An arginine on a helix of the target, a VapC family toxin from a bacterial type II toxin-antitoxin system, stood out as a positive charge among largely nonpolar neighbours. The binder modelled against this site was a 117-residue nanobody. All structures were computed, and every verdict on binding was a prediction drawn from them rather than a measurement.

Target sequence: MFAEVITYAELVEITESALQLRQAYIDYGVVTQKSMLDGLHVALASVAGCTMIVSWNFKHIVHFQKIPLYRAINVIKGYSQLDIYSPLEVINYEG

Starting nanobody, numbered sequentially rather than by an antibody scheme: QVQLQESGGGLVQPGGSLRLSCAASGSIPSDYTMGWYRQAPGKQREPVAISADEILILYAEPVKGRFTISRDNAQNKVYLQMNSLKPEDTAVYYCWLDQYLIGRVSWGQGTQVTVSS

Here is the predicted structure of the unmutated complex.
Amino acid sequence: MFAEVITYAELVEITESALQLRQAYIDYGVVTQKSMLDGLHVALASVAGCTMIVSWNFKHIVHFQKIPLYRAINVIKGYSQLDIYSPLEVINYEG
Amino acid sequence: QVQLQESGGGLVQPGGSLRLSCAASGSIPSDYTMGWYRQAPGKQREPVAISADEILILYAEPVKGRFTISRDNAQNKVYLQMNSLKPEDTAVYYCWLDQYLIGRVSWGQGTQVTVSS
Repeated sequence: MFAEVITYAELVEITESALQLRQAYIDYGVVTQKSMLDGLHVALASVAGCTMIVSWNFKHIVHFQKIPLYRAINVIKGYSQLDIYSPLEVINYEG
Repeated sequence: QVQLQESGGGLVQPGGSLRLSCAASGSIPSDYTMGWYRQAPGKQREPVAISADEILILYAEPVKGRFTISRDNAQNKVYLQMNSLKPEDTAVYYCWLDQYLIGRVSWGQGTQVTVSS
């Protein structure tokens, strides 16, 4: 694991790029008002160059219908193709 | 394994048109995205068009309005109609398939498109 020191200018660039990428997710209809935070997390991971999100932070969130859409938008916008998983989707709780 | 075979490349004059085809064969899953990348001499391979699901079709900015991707899911084929071709479109065009549930990407061998006077 890298320990990485991020300057203020790098943080601003990552945040601005992530907001632009999330706007693309919104424009294509993948992210809605209910999923704005989810979209931001995917966008931040994509811009920062992550190859996978393991989603303790996406408790109710990973929809199989959205995976190909996020990945396609990332490709066209020049960002990483993320593998997006939720450990909670593997655990089947019947309430 | 999925295997991809492109066809339809060639030499064309500026303003001309070409249609590329790509057929997928082998162990094809039910859940996949198909698309096209290209690589010009001395440049990195770049995305051109992606058909992600039947609803979401995406184009790189330089080709919007000129190129059209379409898909025949019954035959596991993808097509790229390229109109109003420019010398800048000269590249090897690669078919691409994303098995997004397992994170596996497959590439074709490529087909050359040359746009020249």

That arginine, target R71, formed a salt bridge with D98 in the binder's CDR3. From the same loop, Y100 lay against target I67, P68 and R71, and L101 against target F64. CDR2 residues I50, L56 and L58 together covered target Y28, L69, A72, I73, V75 and I76, while binder Y37, P47 and W96 gathered around target V75.

## Mutant 1: L58F and Y59I

The prediction for L58F with Y59I, both in CDR2, was a setback. Binder L58 had nestled among target Y28, A72, I73 and I76, while Y59 only grazed that last residue. The mutant could not be placed reliably, so crowding by the rigid phenyl ring was only a possible explanation.

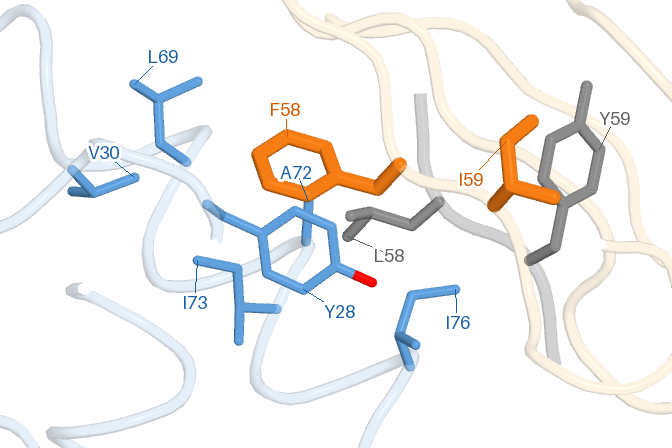
L58F and Y59I near target Y28, A72, I73 and I76, with old side chains in gray, new ones in orange and target residues in blue. These views use one predicted model apiece and draw its polar contacts as dashes; the description keeps to bonds found in a majority of the models.

## Mutant 2: A52M and L58W

With A52M and L58W in CDR2, modelled binding was probably compromised. Binder A52 had lightly touched target P68, L69 and A72, next to the patch covered by L58. Both changes added bulk facing the same helix, perhaps too much, but no dependable pose emerged to show it.

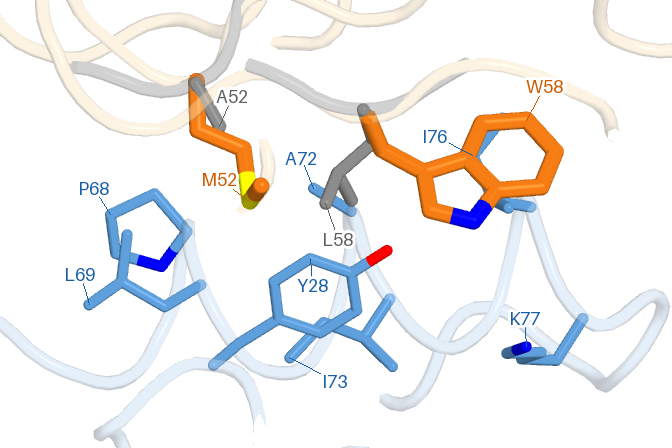
A52M and L58W laid onto the earlier design's pose, near target Y28, P68, A72 and I76.

## Mutant 3: D31L and G103R

Set against the starting design, D31L with G103R had the predicted advantage and became the current lead. CDR1 position 31 made no consistent contact before or after. In CDR3, G103 had merely brushed target R71 and D83, whereas arginine lay along target strand residues D83 and Y85, hydrogen-bonded to the I84 backbone and formed a salt bridge with E89. These contacts suggested a reason for the gain, although neither change was tested alone.

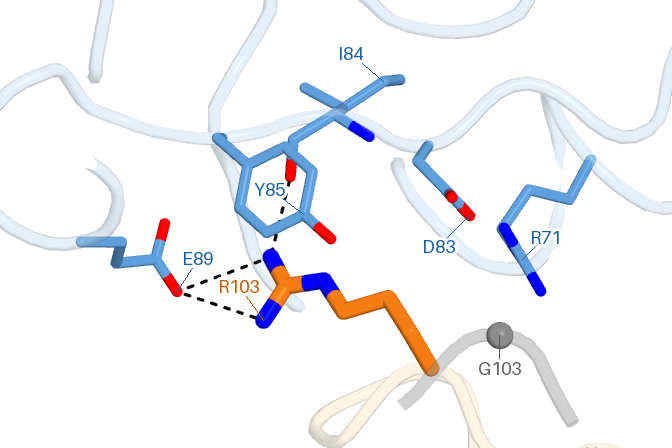
G103R with target R71, D83, I84, Y85 and E89.

## Mutant 4: I50W and Y100M

I50W with Y100M was expected to weaken binding greatly. In CDR2, I50 had fitted against target A72, V75 and I76, and in CDR3, Y100 had rested on target P68 and R71. The mutant's placement was uncertain. An oversized indole, the loss of the tyrosine ring or both could have been responsible.

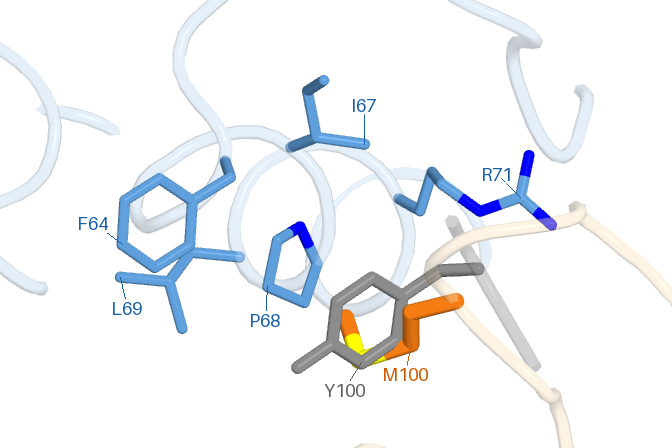
Y100M superimposed on the earlier design's pose, beside target I67, P68 and R71.

## Mutant 5: L56F and L58D

After L56F and L58D, the modelled interface was plausibly less stable. At binder position 56, phenylalanine kept target Y28 and L69 and added A72 and I73. Aspartate at 58 gave up those two residues, retaining target Y28 and I76 and gaining a hydrogen bond to Y28. That bond may not have repaid the cost of moving a carboxylate from water onto a nonpolar patch.

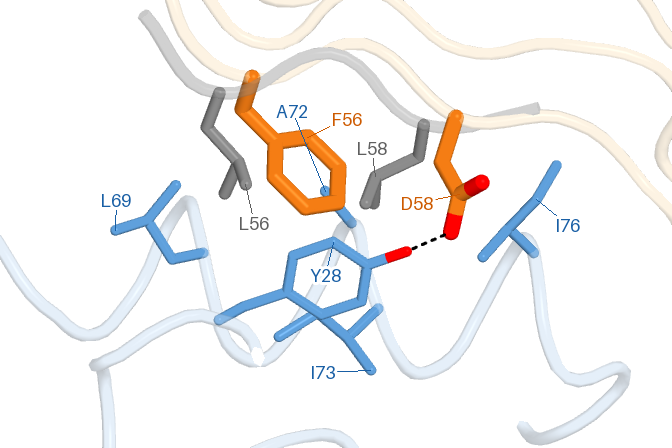
L56F and L58D with target Y28, L69, A72, I73 and I76.

## Mutant 6: T33M and Y59I

The mutant carrying T33M and Y59I underperformed the current lead in predicted binding. In CDR1, methionine turned a glancing contact with target P68 into packing against P68 and A72. Binder position 59 skimmed target I76 with either side chain. The contacts did not explain the decline.

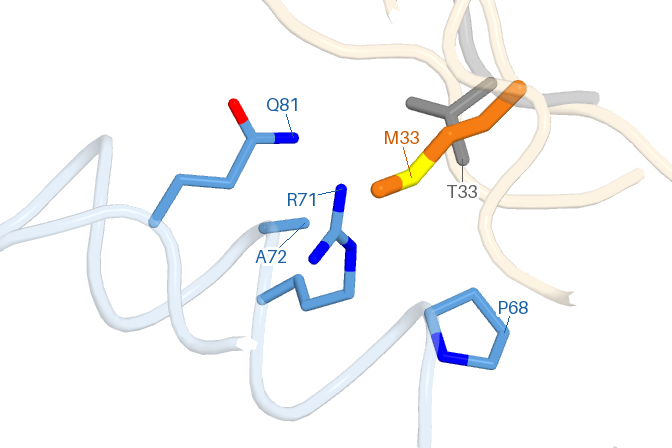
T33M with target P68, R71 and A72.

## Mutant 7: Y100W and V105S

Y100W with V105S, both in CDR3, amounted to a neutral change in the prediction and was not kept. Tryptophan preserved the contacts with target P68 and R71 and reached F64, which binder L31 now also met. Serine at 105 stayed faintly in touch with target Q81 but no longer with R71. A larger aromatic at 100 seemed to be tolerated.

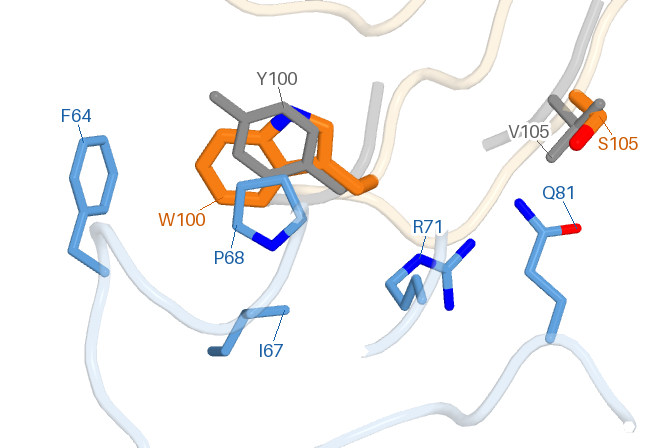
Y100W and V105S with target F64, P68, R71 and Q81.

## Mutant 8: D98Q and R103L

Had D98Q and R103L been adopted, predicted binding would probably have been severely compromised. Binder D98 had paired with target R71 and hydrogen-bonded to Q81, while binder R103 had paired with target E89. No trustworthy pose was found, but neither neutral replacement could form a salt bridge, a likely reason for the large drop.

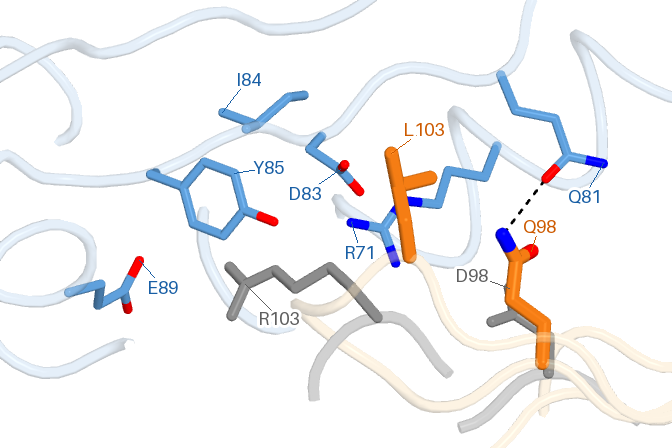
D98Q and R103L with target R71, Q81, D83 and E89.

## Mutant 9: D98N and R103L

Between D98N with R103L and the current lead, the computed advantage went to the lead by a wide margin. Again the binder's position was unresolved. Asparagine kept roughly the shape of the aspartate that had faced target R71, so preserving size at 98 was apparently not enough with both charges gone.

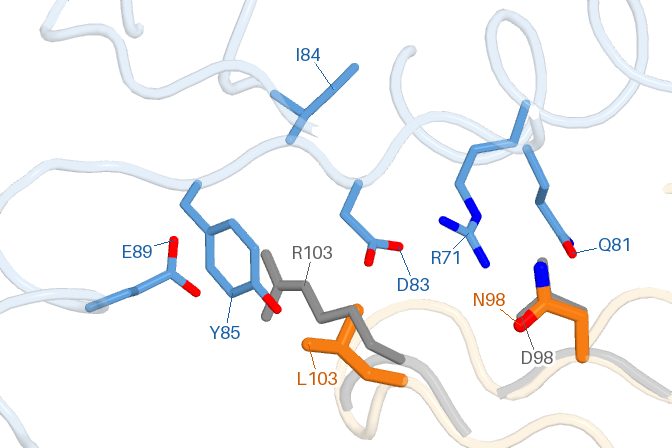
D98N and R103L laid onto the earlier design's pose, near target R71, Q81, Y85 and E89.

## Mutant 10: I50W and Y100I

I50W with Y100I was expected to weaken binding sharply. The original side chains had spanned the target helix from P68 to I76, and their replacements gave no credible pose. A branched side chain at 100 fared much as methionine had, but with I50W present both times, the two positions could not be judged separately.

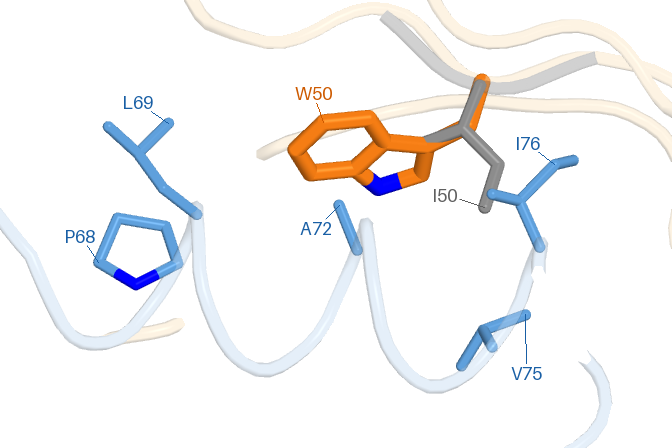
I50W overlaid on the earlier design's pose, beside target A72, V75 and I76.

## Mutant 11: L58Y and R103W

The computed interface after L58Y and R103W was plausibly far less stable. Tyrosine at 58 held only target I76. Tryptophan at 103 covered target D83, I84 and Y85 but lacked the backbone hydrogen bond and the bridge to E89. Binder P47, I50 and Y100 also lost their packing against target I76, A72 and R71, respectively, suggesting that the bulky rings had unsettled the wider interface.

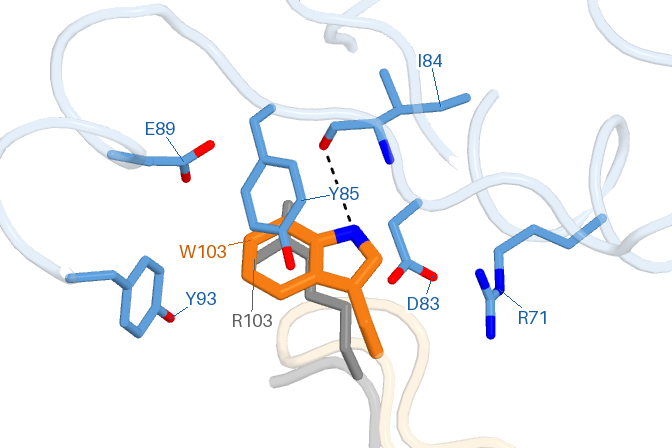
R103W with target D83, I84, Y85 and E89.

## Mutant 12: L56I and D98E

In modelled binding, the mutant with L56I and D98E fell short of the current lead. Isoleucine at 56 still met target Y28 and L69. Glutamate kept the bridge to target R71 but lost the hydrogen bond to Q81. Binder R103 let go of target D83 and the I84 backbone, while binder Y100 left target P68 and bonded to that backbone instead. The longer acid may have shifted CDR3.

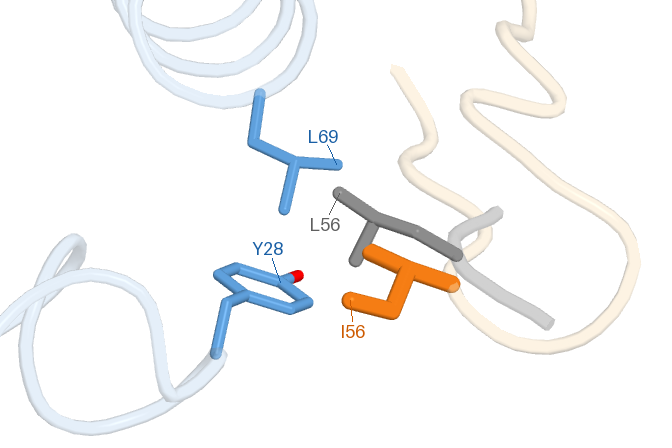
L56I with target Y28 and L69.

## Mutant 13: L58W and Y59G

The computed verdict on L58W with Y59G was a setback. Like tyrosine before it, tryptophan at 58 retained target I76 but lost Y28, A72 and I73. Glycine at 59 made no lasting contact, and binder R103 slipped off target D83. The large ring seemed a poor fit, though glycine could also have loosened the CDR2 backbone.

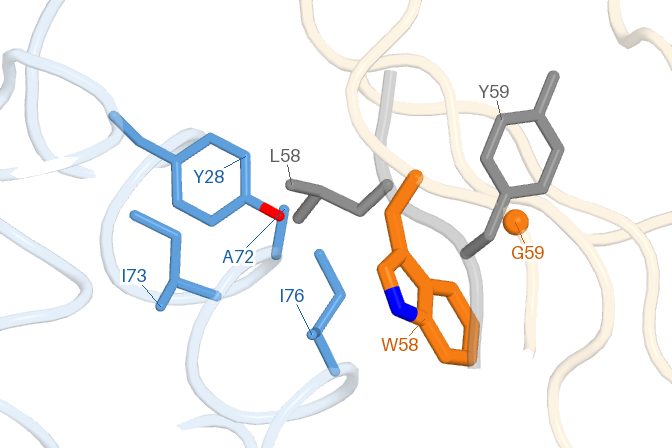
L58W and Y59G with target Y28, A72, I73 and I76.

## Mutant 14: D53E and L58I

With D53E and L58I, predicted binding was probably about unchanged, and the current lead stayed. Isoleucine kept target Y28, I73 and I76 but lost A72, while glutamate at 53 just reached target P68. Binder A52 and I55 settled against target P68 and L69, respectively. An aliphatic side chain of leucine's size appeared acceptable at 58.

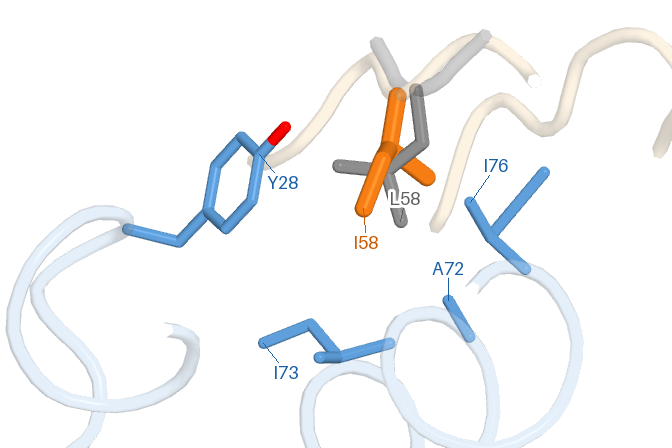
L58I with target Y28, A72, I73 and I76.

## Mutant 15: L56E and D98Y

Comparing L56E plus D98Y with the current lead, the prediction strongly favored the lead. The changes put a charge where binder L56 had met target Y28 and L69, and removed the acidic partner of target R71. Either could have been costly, and the modelled complex was too uncertain to say more.

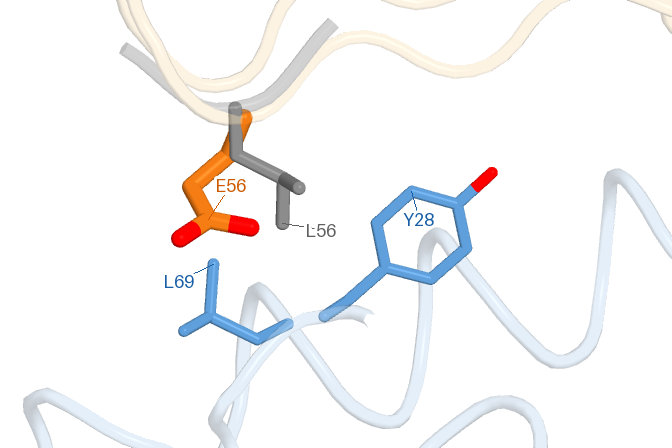
L56E laid onto the earlier design's pose, near target Y28 and L69.

## Mutant 16: A52V and V105D

A52V with V105D was expected to improve binding, and both were carried forward. Valine at 52 sat firmly against target P68 and L69, which alanine had only grazed, perhaps filling a small gap. Aspartate at 105 made just a light contact with target Q81, though its charge may have suited the nearby R71. The credit could not be divided.

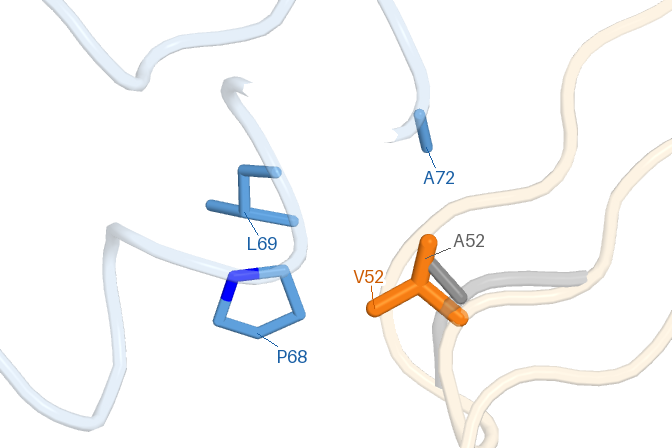
A52V with target P68, L69 and A72.

## Mutant 17: L56T and I57L

After L56T and I57L in CDR2, the modelled interface was plausibly more stable, and this mutant became the current lead. Threonine gave up leucine's packing against target Y28 and L69, keeping only a slight touch on L69. Binder position 57, previously without a steady contact, now brushed target Y28. These sparse contacts left the gain unexplained.

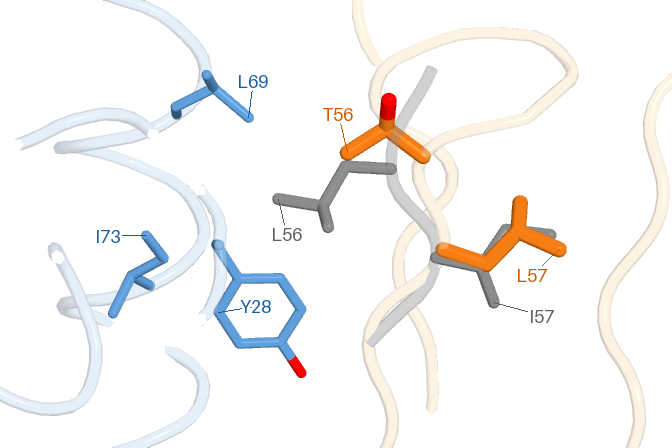
L56T and I57L with target Y28, L69 and I73.

## Mutant 18: L31Y and T33F

The CDR1 mutant with L31Y and T33F trailed the current lead in predicted binding. Both positions had made only marginal contact. Tyrosine now leaned on target F64, phenylalanine on target P68, R71 and A72, and binder W96 on target V75. However, binder V52 lost target P68 and binder Y100 lost target I67, so the new rings may have displaced more useful packing.

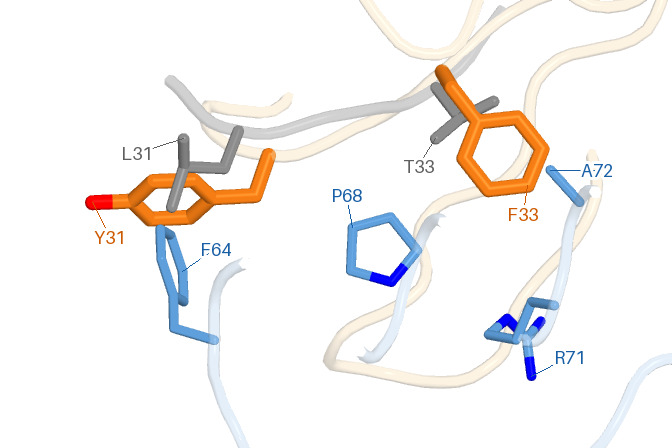
L31Y and T33F with target F64, P68, R71 and A72.

## Mutant 19: I50R and Y100F

For I50R with Y100F, the prediction was a major setback. Arginine brought a charge to the position facing nonpolar target A72, V75 and I76, while phenylalanine removed only a hydroxyl from the ring facing target I67, P68 and R71. Chemistry made arginine the likelier cause, but there was no reliable pose or single change to confirm it.

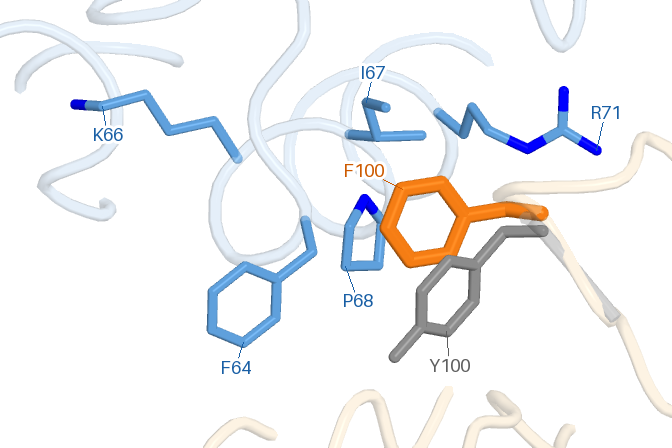
Y100F superimposed on the earlier design's pose, beside target I67, P68 and R71.

## The resulting design

The best design was mutant 17, carrying D31L, A52V, L56T, I57L, G103R and V105D. Its predicted binding was far better than the starting nanobody's, and its interface was modelled with moderate confidence.

Final sequence: QVQLQESGGGLVQPGGSLRLSCAASGSIPSLYTMGWYRQAPGKQREPVAISVDEITLLYAEPVKGRFTISRDNAQNKVYLQMNSLKPEDTAVYYCWLDQYLIRRDSWGQGTQVTVSS

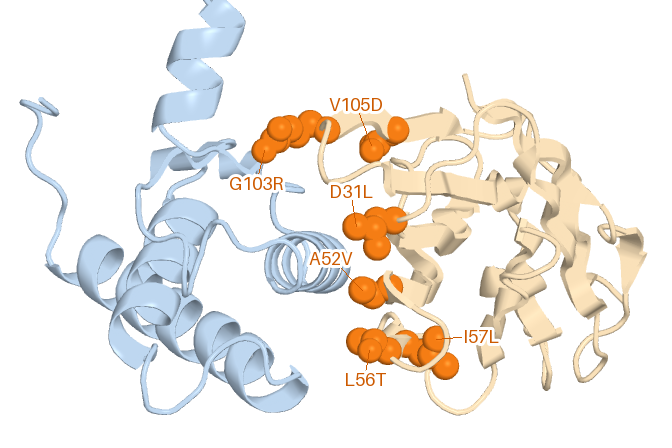
The whole final complex, with the target in pale blue, the binder in pale orange and side chains that differ from the start as orange spheres.

## What the target wanted

The predictions favored medium-sized aliphatic side chains on the target's helical face: binder I50 against A72, V75 and I76, valine at 52 against P68 and L69, and leucine or isoleucine at 58 between Y28 and the helix. Binder P47 supported this patch, while L101 covered target F64 and tyrosine or tryptophan at 100 covered target P68 and R71. Binder position 56 did not need a large hydrophobe.

In CDR3 they favored complementary charges, with aspartate at 98 for target R71 and Q81, and arginine at 103 for target E89 and the strand from D83 to Y85. In the final model, binder D105 also hydrogen-bonded to target Q81. Binder framework K64 lay close to target K77, a possible repulsion that went untested.

Because every change came in a pair, the warnings remained inferences. The predictions disfavored mutants with aromatics or aspartate at 58, tryptophan or arginine at 50, larger side chains at 33, or replacements for binder Y59, D98 or R103. Overall, they favored snug nonpolar packing beside well-placed charges over added bulk.